A minibinder against a Sphingobacteriaceae cupin protein

Let's begin with the surface our binder covers. The target is a cupin domain-containing protein from Sphingobacteriaceae, and the site runs from an exposed strand at its N-terminus, across a patch of aromatic and aliphatic side chains, to a histidine-bearing loop. The structures and effects we discuss are a structural model's predictions, plausible but unverified by experiment.

Here is the target: MIEKIIKENCVLATIIKSAFKAEGIVFFTAPELPQQMGYMNRPKGYLINAHRHNHEEIVVKQSCETLIVRKGSVKVFLYDEADNFFAETTIETGDVMLLSGYGHGFEMLEDSELIEIKQGPYSGDQYNLPLNVHSTKSCHG

And here is the starting binder, with 91 residues: DDDDDDDKVDVEILGMKINPEDGSLIVKVRVSYTGDDDSPFDVLFKIQISKKLKKHDKDGDDYKKVVKEVKKDVMEDVKNMIKQMDKEDDI

Predicted structure:
């Protein structure tokens, strides 16, 4: 299962659930996103010819972030383009989530290990812009 | 200029549910795509859309209008996504 959380024309998040399977290669992201997320399932002996990607200068207007849940369960709070809380979802062991550059927050529902891949370069001084906090405790514990 | 994408892609809405907690739509979508060189693929998507149907039941006229808009938005998102599916081994 691929999950997308969409407000109008804005895709806030794309999630590859751990049980997702397809043959071949599938991409889940619009071409203009600064991070492209896909899935590949090829048999033993399949050859991908050696290559490198063309590295032309690009302008990045959208700071994407990919999260890989190695173990655990994480509630994710998603915000829209106006920085208003929009939705929440849960990612679990083996899930992969791409955040498309909108506001977000996390609550660990259990001990969790995450790998984070995000837009560089790291500029040191910028940091998280604070948003109105949302958590499960404020609704029904 | 996007007719070729329409010919290669079939989007079938398998179900829609109203989330009782907040009135958002949860849409389950099957995407079938026939690439130029590869076998067709068939992927099951679960798409959560925050189009609220607060006071509408599934049988109302406003519900039918929202369903049409949701189908259009889902198709557009899937078409944008699928523009890359003719490219193999881009990793």
């Amino acid at each position: 299962m691929i999950e997308k959380i969409i407000k109008e024309n804005c895709v806030l998040a794309t999630i590859i659930k751990s049980a997702f399977k397809a043959e071949g290669i599938v991409f889940f992201t619009a071409p203009e996103l600064p991070q492209q997320m896909g899935y590949m399932n090829r048999p033993k002996g399949y050859l991908i010819n050696a290559h490198r990607h063309n590295h032309e200068e690009i302008v990045v207007k959208q700071s994407c972030e990919t999260l890989i849940v190695r173990k655990g369960s994480v509630k994710v709070f998603l915000y829209d383009e106006a920085d208003n809380f929009f939705a929440e979802t849960t990612i679990e062991t083996g899930d992969v989530m791409l955040l498309s550059g909108y506001g977000h927050g996390f609550e660990m529902l259990e001990d969790s290990e995450l790998i984070e891949i995000k837009q560089g370069p790291y500029s040191g001084d910028q940091y998280n812009l604070p948003l109105n906090v949302h958590s499960t405790k404020s609704c029904h514990g | 200029d996007d007719d070729d994408d329409d010919d290669k892609v079939d989007v079938e809405i398998l179900g829609m549910k109203i989330n009782p907690e907040d009135g958002s739509l949860i849409v389950k979508v099957r995407v079938s795509y026939t690439g130029d060189d590869d076998s067709p693929f068939d992927v099951l998507f679960k798409i959560q859309i925050s189009k609220k149907l607060k006071k509408h039941d599934k049988d109302g006229d406003d519900y039918k209008k929202v369903v049409k808009e949701v189908k259009k938005d889902v198709m557009e998102d899937v078409k944008n996504m699928i523009k890359q599916m003719d490219k193999e081994d881009d990793i």

The binder's third strand pairs with the target's I2, K4 and I6. From its second helix, D77 forms a salt bridge with the target's K4, and its C-terminal tail trails over the target's V26, F27 and F28 toward H51 and H53. We compare each variant with the best design so far, which we call the template. Changes always refer to the binder.

1. With K46W+N80I in place, the target is predicted to be engaged about as well as by the template. On the third strand, K46 lies against the target's M1 and E3. The tryptophan hydrogen-bonds to E3 and rests on I5, while its backbone pairing moves from I2 and K4 to K4 and I6. In the helix, I80 finds the target's A30, but the binder's Q84 loses its contacts with P31 and Q36. Gains and losses may cancel, and the template stays.

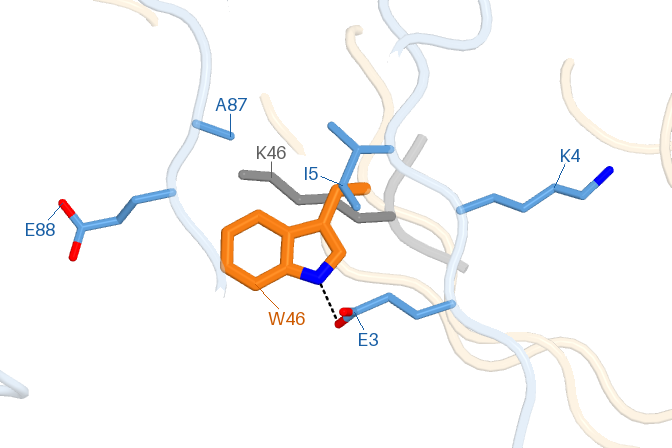
K46W near the target's E3, K4 and I5, with the old binder laid onto the new pose, the old side chain gray, the new one orange and target residues blue. Here and below, any dashes link polar atoms that lie close in one sampled model; the description keeps to bonds found in a majority of the models.

2. F45M+Q48E seems to leave predicted affinity intact. Methionine covers the target's I2 as phenylalanine does, and glutamate keeps glutamine's backbone hydrogen bonds to K4 and I6. Such bonds use main-chain atoms, which probably explains the tolerance. We keep the template.

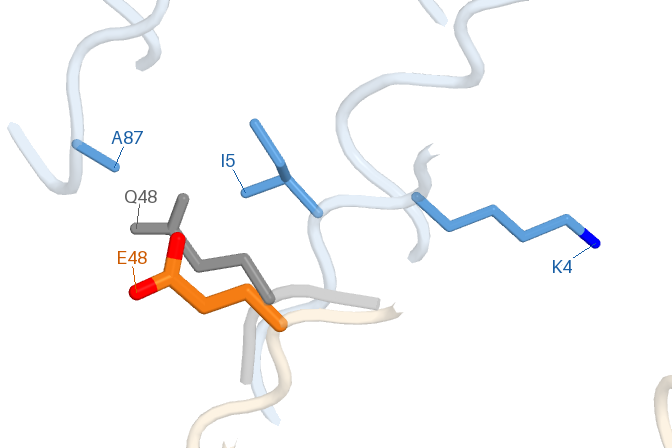
Q48E beside the target's K4, I5 and A87.

3. Predicted binding after D38N+I47Q+D89Q is on par with the template's. The loop residue N38 gains contact with the target's G24 and the backbone of I25, and Q47 touches I6 as isoleucine does. In the tail, position 89 trades the target's I48 for a hydrogen bond to R42. These extra polar contacts bring no evident advantage, so nothing carries forward.

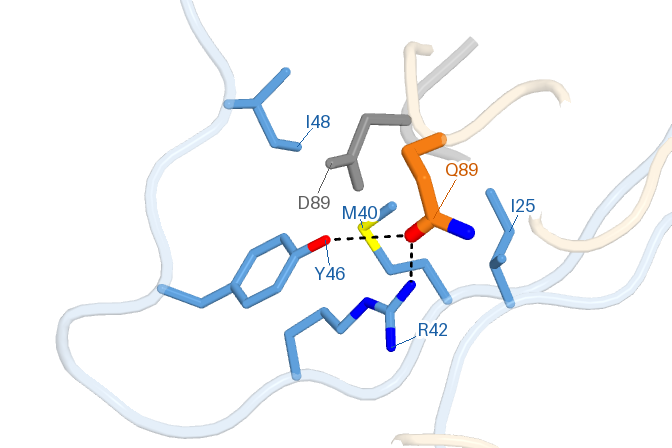
D89Q among the target's R42, Y46 and I48.

4. With L44A+E88N+I91V, the model expects the target to be held as well as before. Alanine retains leucine's contact with the target's M1 and its backbone bond to I2, suggesting that bulk is dispensable here. Position 88 only grazes the target either way. The terminal valine keeps the target's M40 and H51 and adds I48 and H53. The template is unchanged.

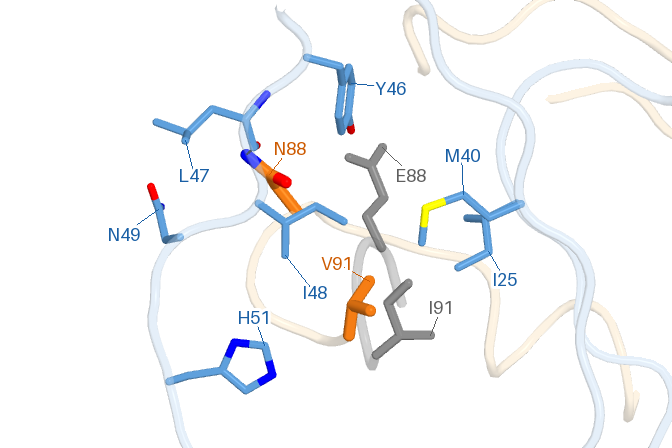
I91V and E88N near the target's M40, Y46, I48 and H51.

5. K46Y+M85L appears to diminish predicted affinity. In the template, K46 pairs with the target's first strand and M85 rests on its V26. The variant has no reliable placement, so we cannot inspect new contacts. Since tryptophan is tolerated at 46, size alone there is an unlikely explanation. We drop both changes.

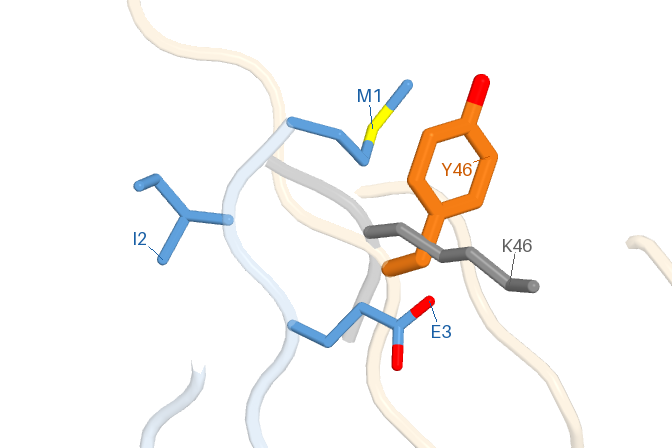
K46Y by the target's M1, I2 and E3.

6. Computed binding after D38A+L44V+D89L is worse than the template's, which we retain. D38 has no lasting contact to lose, while L44 sits against the target's M1 and D89 against its I48. All the replacements are nonpolar, but the model cannot settle on a complex, and the old contacts don't tell us why.

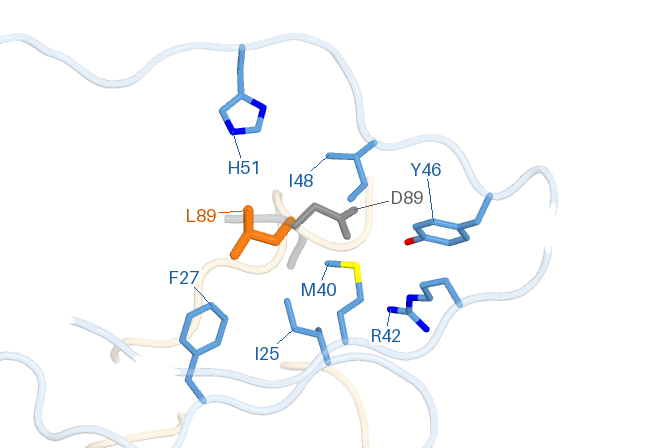
D89L near the target's M40, R42 and I48.

7. With V43L+F45V+D89W in place, predicted engagement is poorer than the template's. V43 normally meets the target's F20, F45 its I2, and D89 its I48. Resizing neighbouring strand side chains could spoil their fit, as could a bulky ring in the tail, but the pose is too uncertain to say. We set these aside.

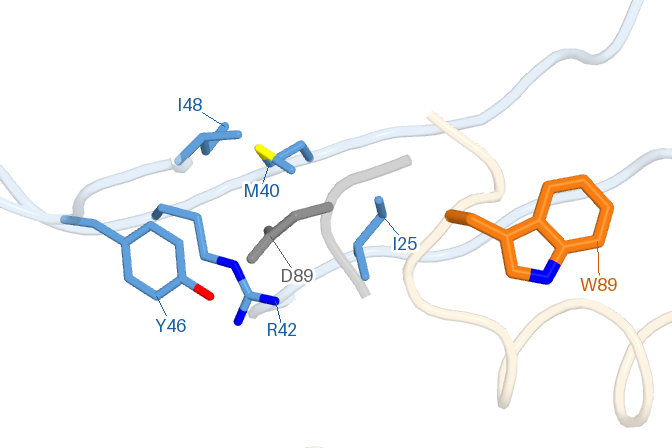
D89W near the target's R42, Y46 and I48, with the variant laid onto the earlier design's pose.

8. F45Y+Q84L+D86G seems to enhance predicted affinity. The ring at 45 moves from the target's I2 to K4 and I6. Leucine at 84 gives up a hydrogen bond to the target's Q36 but stays against F27 and P31, nonpolar partners that plausibly suit it. G86, like the aspartate, makes no stable contact, though it may let the tail bend. The binder's F41 also gains the target's F28. We cannot divide the credit, and all three changes enter the new template.

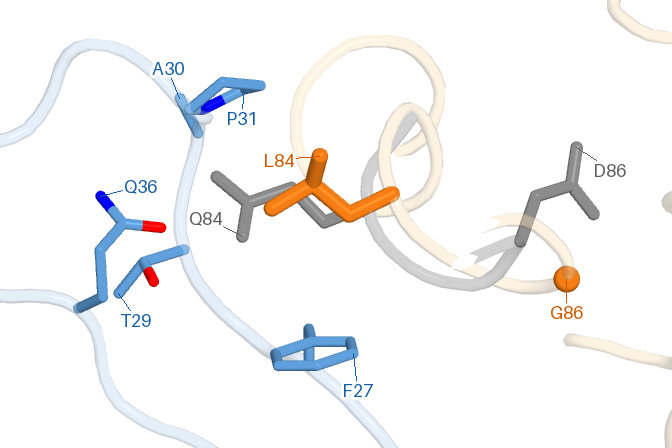
Q84L and D86G near the target's F27, P31 and Q36.

9. Predicted binding after D37N+D73S matches the template's. Asparagine gives loop position 37 a hydrogen bond to the backbone of the target's I25, while the shorter serine in the helix all but lets go of the target's E8. Neither contact looks decisive, and the template stands.

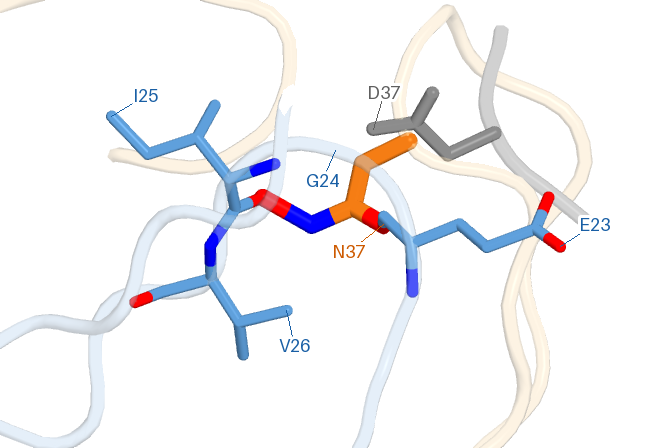
D37N beside the target's G24, I25 and V26.

10. With Q48Y+M81I in place, the target is predicted to be engaged far better than by the template. Glutamine at 48 touches just the target's F86. Tyrosine spreads across I5, K7, F86 and A87, and its backbone bonds to I6 and E8. A broad ring suits these nonpolar groups, including lysine's hydrocarbon stem, and may anchor this end of the strand. I81 keeps methionine's contact with the target's F28. Tyrosine is the likelier cause, though it is not tested alone, and we adopt both.

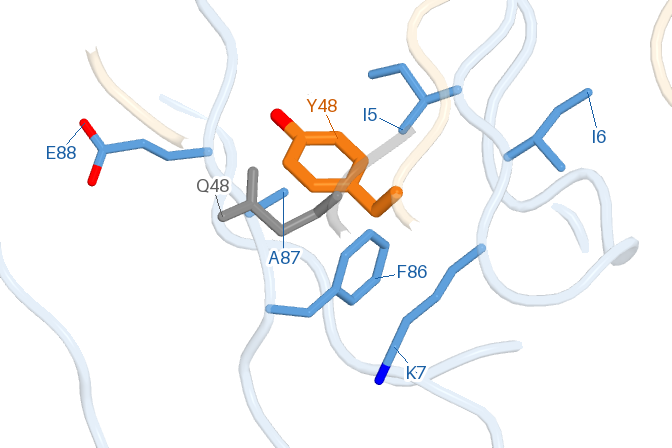
Q48Y among the target's I5, K7, F86 and A87.

11. K46I+Y48I+S50Y appears to cut predicted affinity sharply. These positions supply the template's backbone bonds to the target's K4, I6 and E8, and the variant cannot be placed with confidence. Isoleucine at 48 probably covers less than the ring does, but either other change could contribute. The template stays.

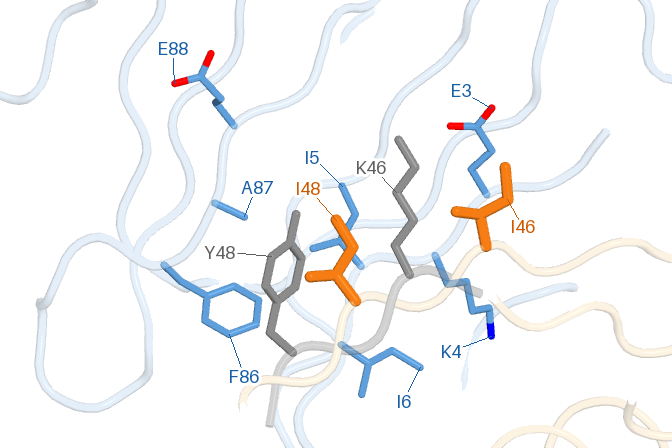
Y48I and K46I facing the target's K4, I5, F86 and A87.

12. Modelled binding after K46E+D73E+E88L is level with the template's. Despite its reversed charge, position 46 still pairs with the target's K4 and I6, so a positive charge seems optional. E73 reaches the backbone of the target's N9, which aspartate only brushes. Position 88 exchanges a salt bridge with the target's R42 for nonpolar contact with I25 and F27, while strand bonds to I2 and E8 lapse. We carry none of this forward.

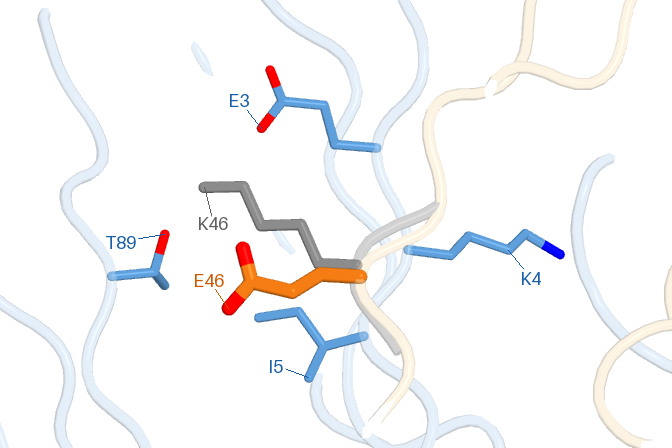
K46E beside the target's E3, K4, I5 and T89.

13. With N80Q+K83D+D90L, predicted engagement is about the same as the template's. Glutamine keeps asparagine's contact with the target's A30. Aspartate at 83 loses lysine's hold on the target's V26 and the E23 backbone, while position 90 goes from skimming I25 to resting on F27. One contact may compensate for another, and the template remains.

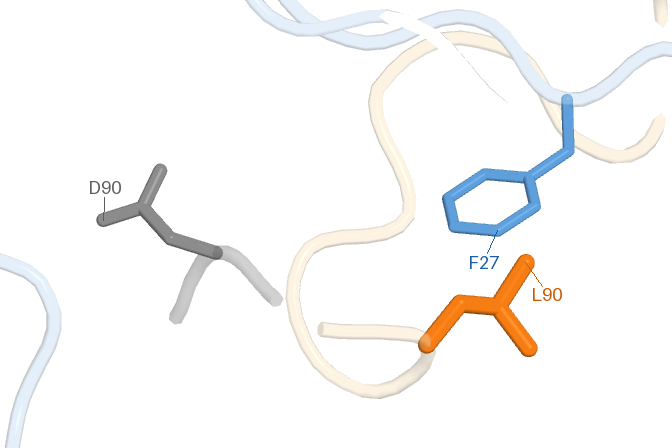
D90L by the target's F27, with the old binder laid onto the new pose.

14. K46R+I47V+S50Y seems to raise predicted affinity. Arginine preserves the backbone pairing with the target's K4 and I6 and adds a hydrogen bond to T89, a natural job for its long, polar side chain. Valine settles against the target's I6, which isoleucine hardly reaches. Y50 loses serine's backbone bond to E8 and only skims that residue. The first two offer visible gains, but none is isolated, and the whole set becomes the template.

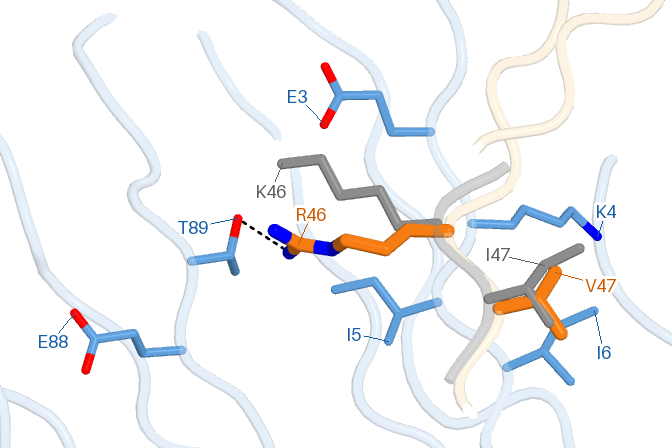
K46R and I47V near the target's K4, I6 and T89.

15. Predicted binding after K28A+R46A falls far below the template's, with no dependable pose. K28, on the binder's second strand, scarcely meets the target's M1, whereas R46 bonds to its K4, I6 and T89. Alanine cannot reach T89, but neither is that bond seen in earlier templates. Perhaps 46 needs a substantial side chain, or K28 supports the binder's fold. We keep both residues.

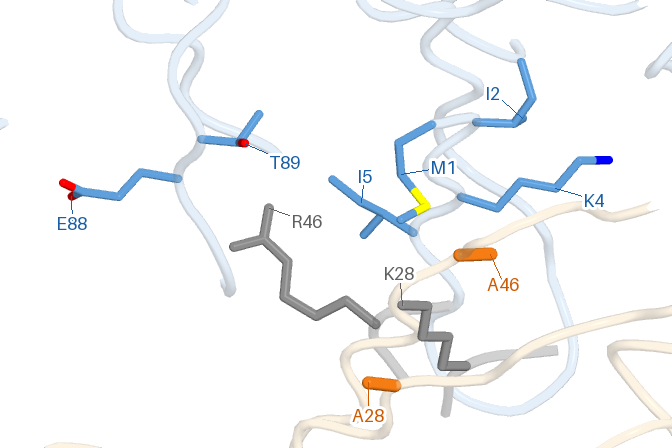
R46A and K28A near the target's M1, K4 and T89, with the variant laid onto the earlier design's pose.

16. With Y50S+D90L in place, the target is predicted to be engaged less well than by the template. Serine restores hydrogen bonding to the target's E8, and position 90 leaves the fringe of H53 for F27. Meanwhile, backbone bonds disappear between the binder's D42 and the target's I2, and between the binder's I82 and the target's F27. Those losses may outweigh the local gains, so the template holds.

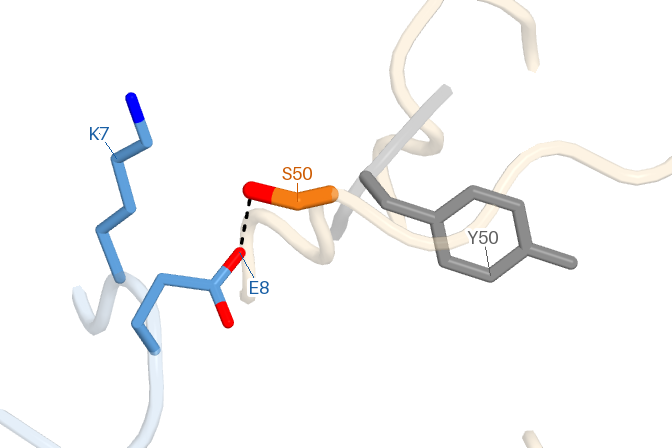
Y50S next to the target's K7 and E8.

17. D37E+M85Y appears to diminish predicted affinity greatly. Neither loop position has a lasting target contact in the template, and the variant yields no trustworthy complex, so contacts don't explain this. Methionine at 85 is also replaced in variant 5, which hints at an indirect role without establishing one. We discard the pair.

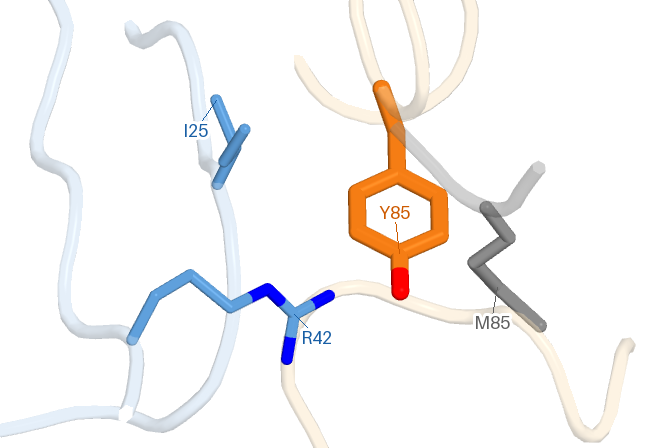
M85Y near the target's I25 and R42, with the variant laid onto the earlier design's pose.

18. Computed binding after D22N+D38A+I49L is worse than the template's. Position 22 stays clear of the target, A38 just brushes its E23, and L49 grazes K7 and E8 as isoleucine does. Elsewhere, R46 gains a salt bridge to the target's E3, but the binder's I82 and K83 lose their hydrogen bonds to F27 and E23. The cost may lie in that loosened tail, and we stay with the template.

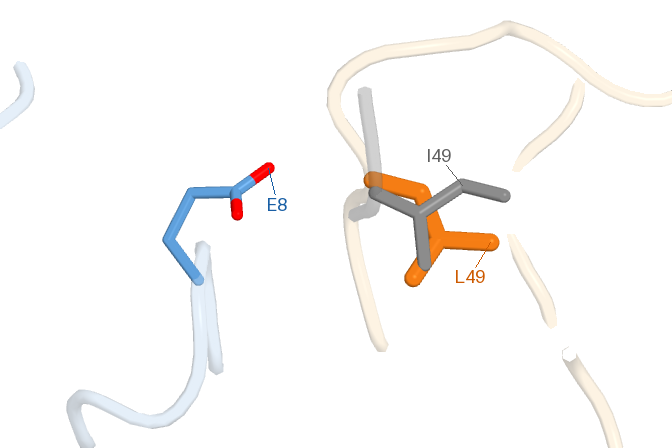
I49L beside the target's E8.

19. With D22N+K54Q+D90L in place, predicted engagement is far poorer than the template's. Positions 22 and 54 stay off the target, while L90 again settles on its F27. The pose shifts, with the binder's I82 releasing F27 and K83 releasing E23 and V26. Leucine might compete for F27, yet it is tolerated in variant 13, so any harm probably depends on context. These changes are dropped.

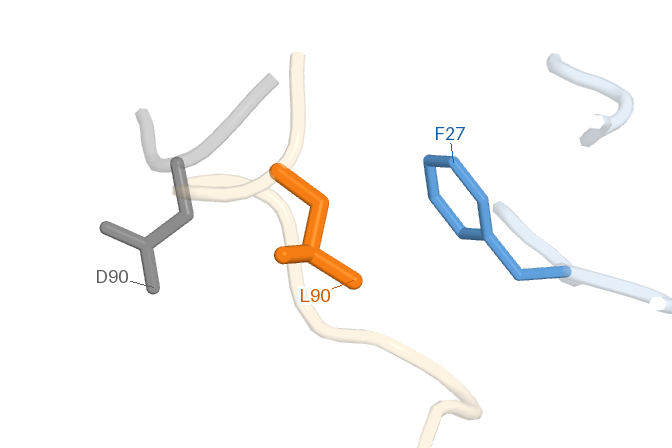
D90L against the target's F27.

The best design overall is variant 14, which carries F45Y, K46R, I47V, Q48Y, S50Y, M81I, Q84L and D86G. It is predicted to bind far better than the starting design, with a confidently modelled interface.

Here is its sequence: DDDDDDDKVDVEILGMKINPEDGSLIVKVRVSYTGDDDSPFDVLYRVYIYKKLKKHDKDGDDYKKVVKEVKKDVMEDVKNIIKLMGKEDDI

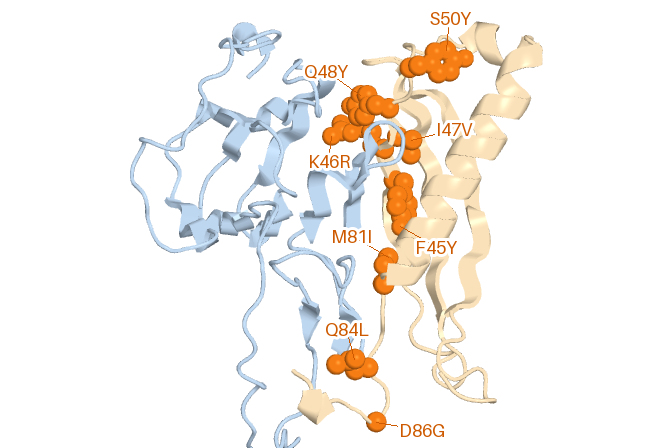
The whole final complex, with the target pale blue, the binder pale orange and side chains that differ from the start shown as orange spheres.

So what does this target want? The predictions favor a binder strand, positions 42 to 48, whose backbone pairs with the target's I2, K4, I6 and E8. They favor tyrosine at 48, covering the target's I5, K7, F86 and A87, with tyrosine at 45 and valine at 47 against I6. At 46 they lean toward arginine reaching T89, although lysine, glutamate and tryptophan are tolerated. From the helix, an acidic residue at 77 complements the target's K4.

On the neighbouring patch, they favor nonpolar side chains: the binder's F41 and I81 against the target's F28, and L84 and I91 against I25 and F27. The backbone bond from the binder's I82 to F27 also looks worth protecting, since it vanishes in variants 16, 18 and 19.

They argue for caution about removing the ring at 48, trimming 46 to alanine, replacing M85 or putting large nonpolar residues at 89 and 90, though each is tried only alongside other changes. Scattered extra hydrogen bonds bring little predicted benefit unless the paired strand and the nonpolar patch stay well seated.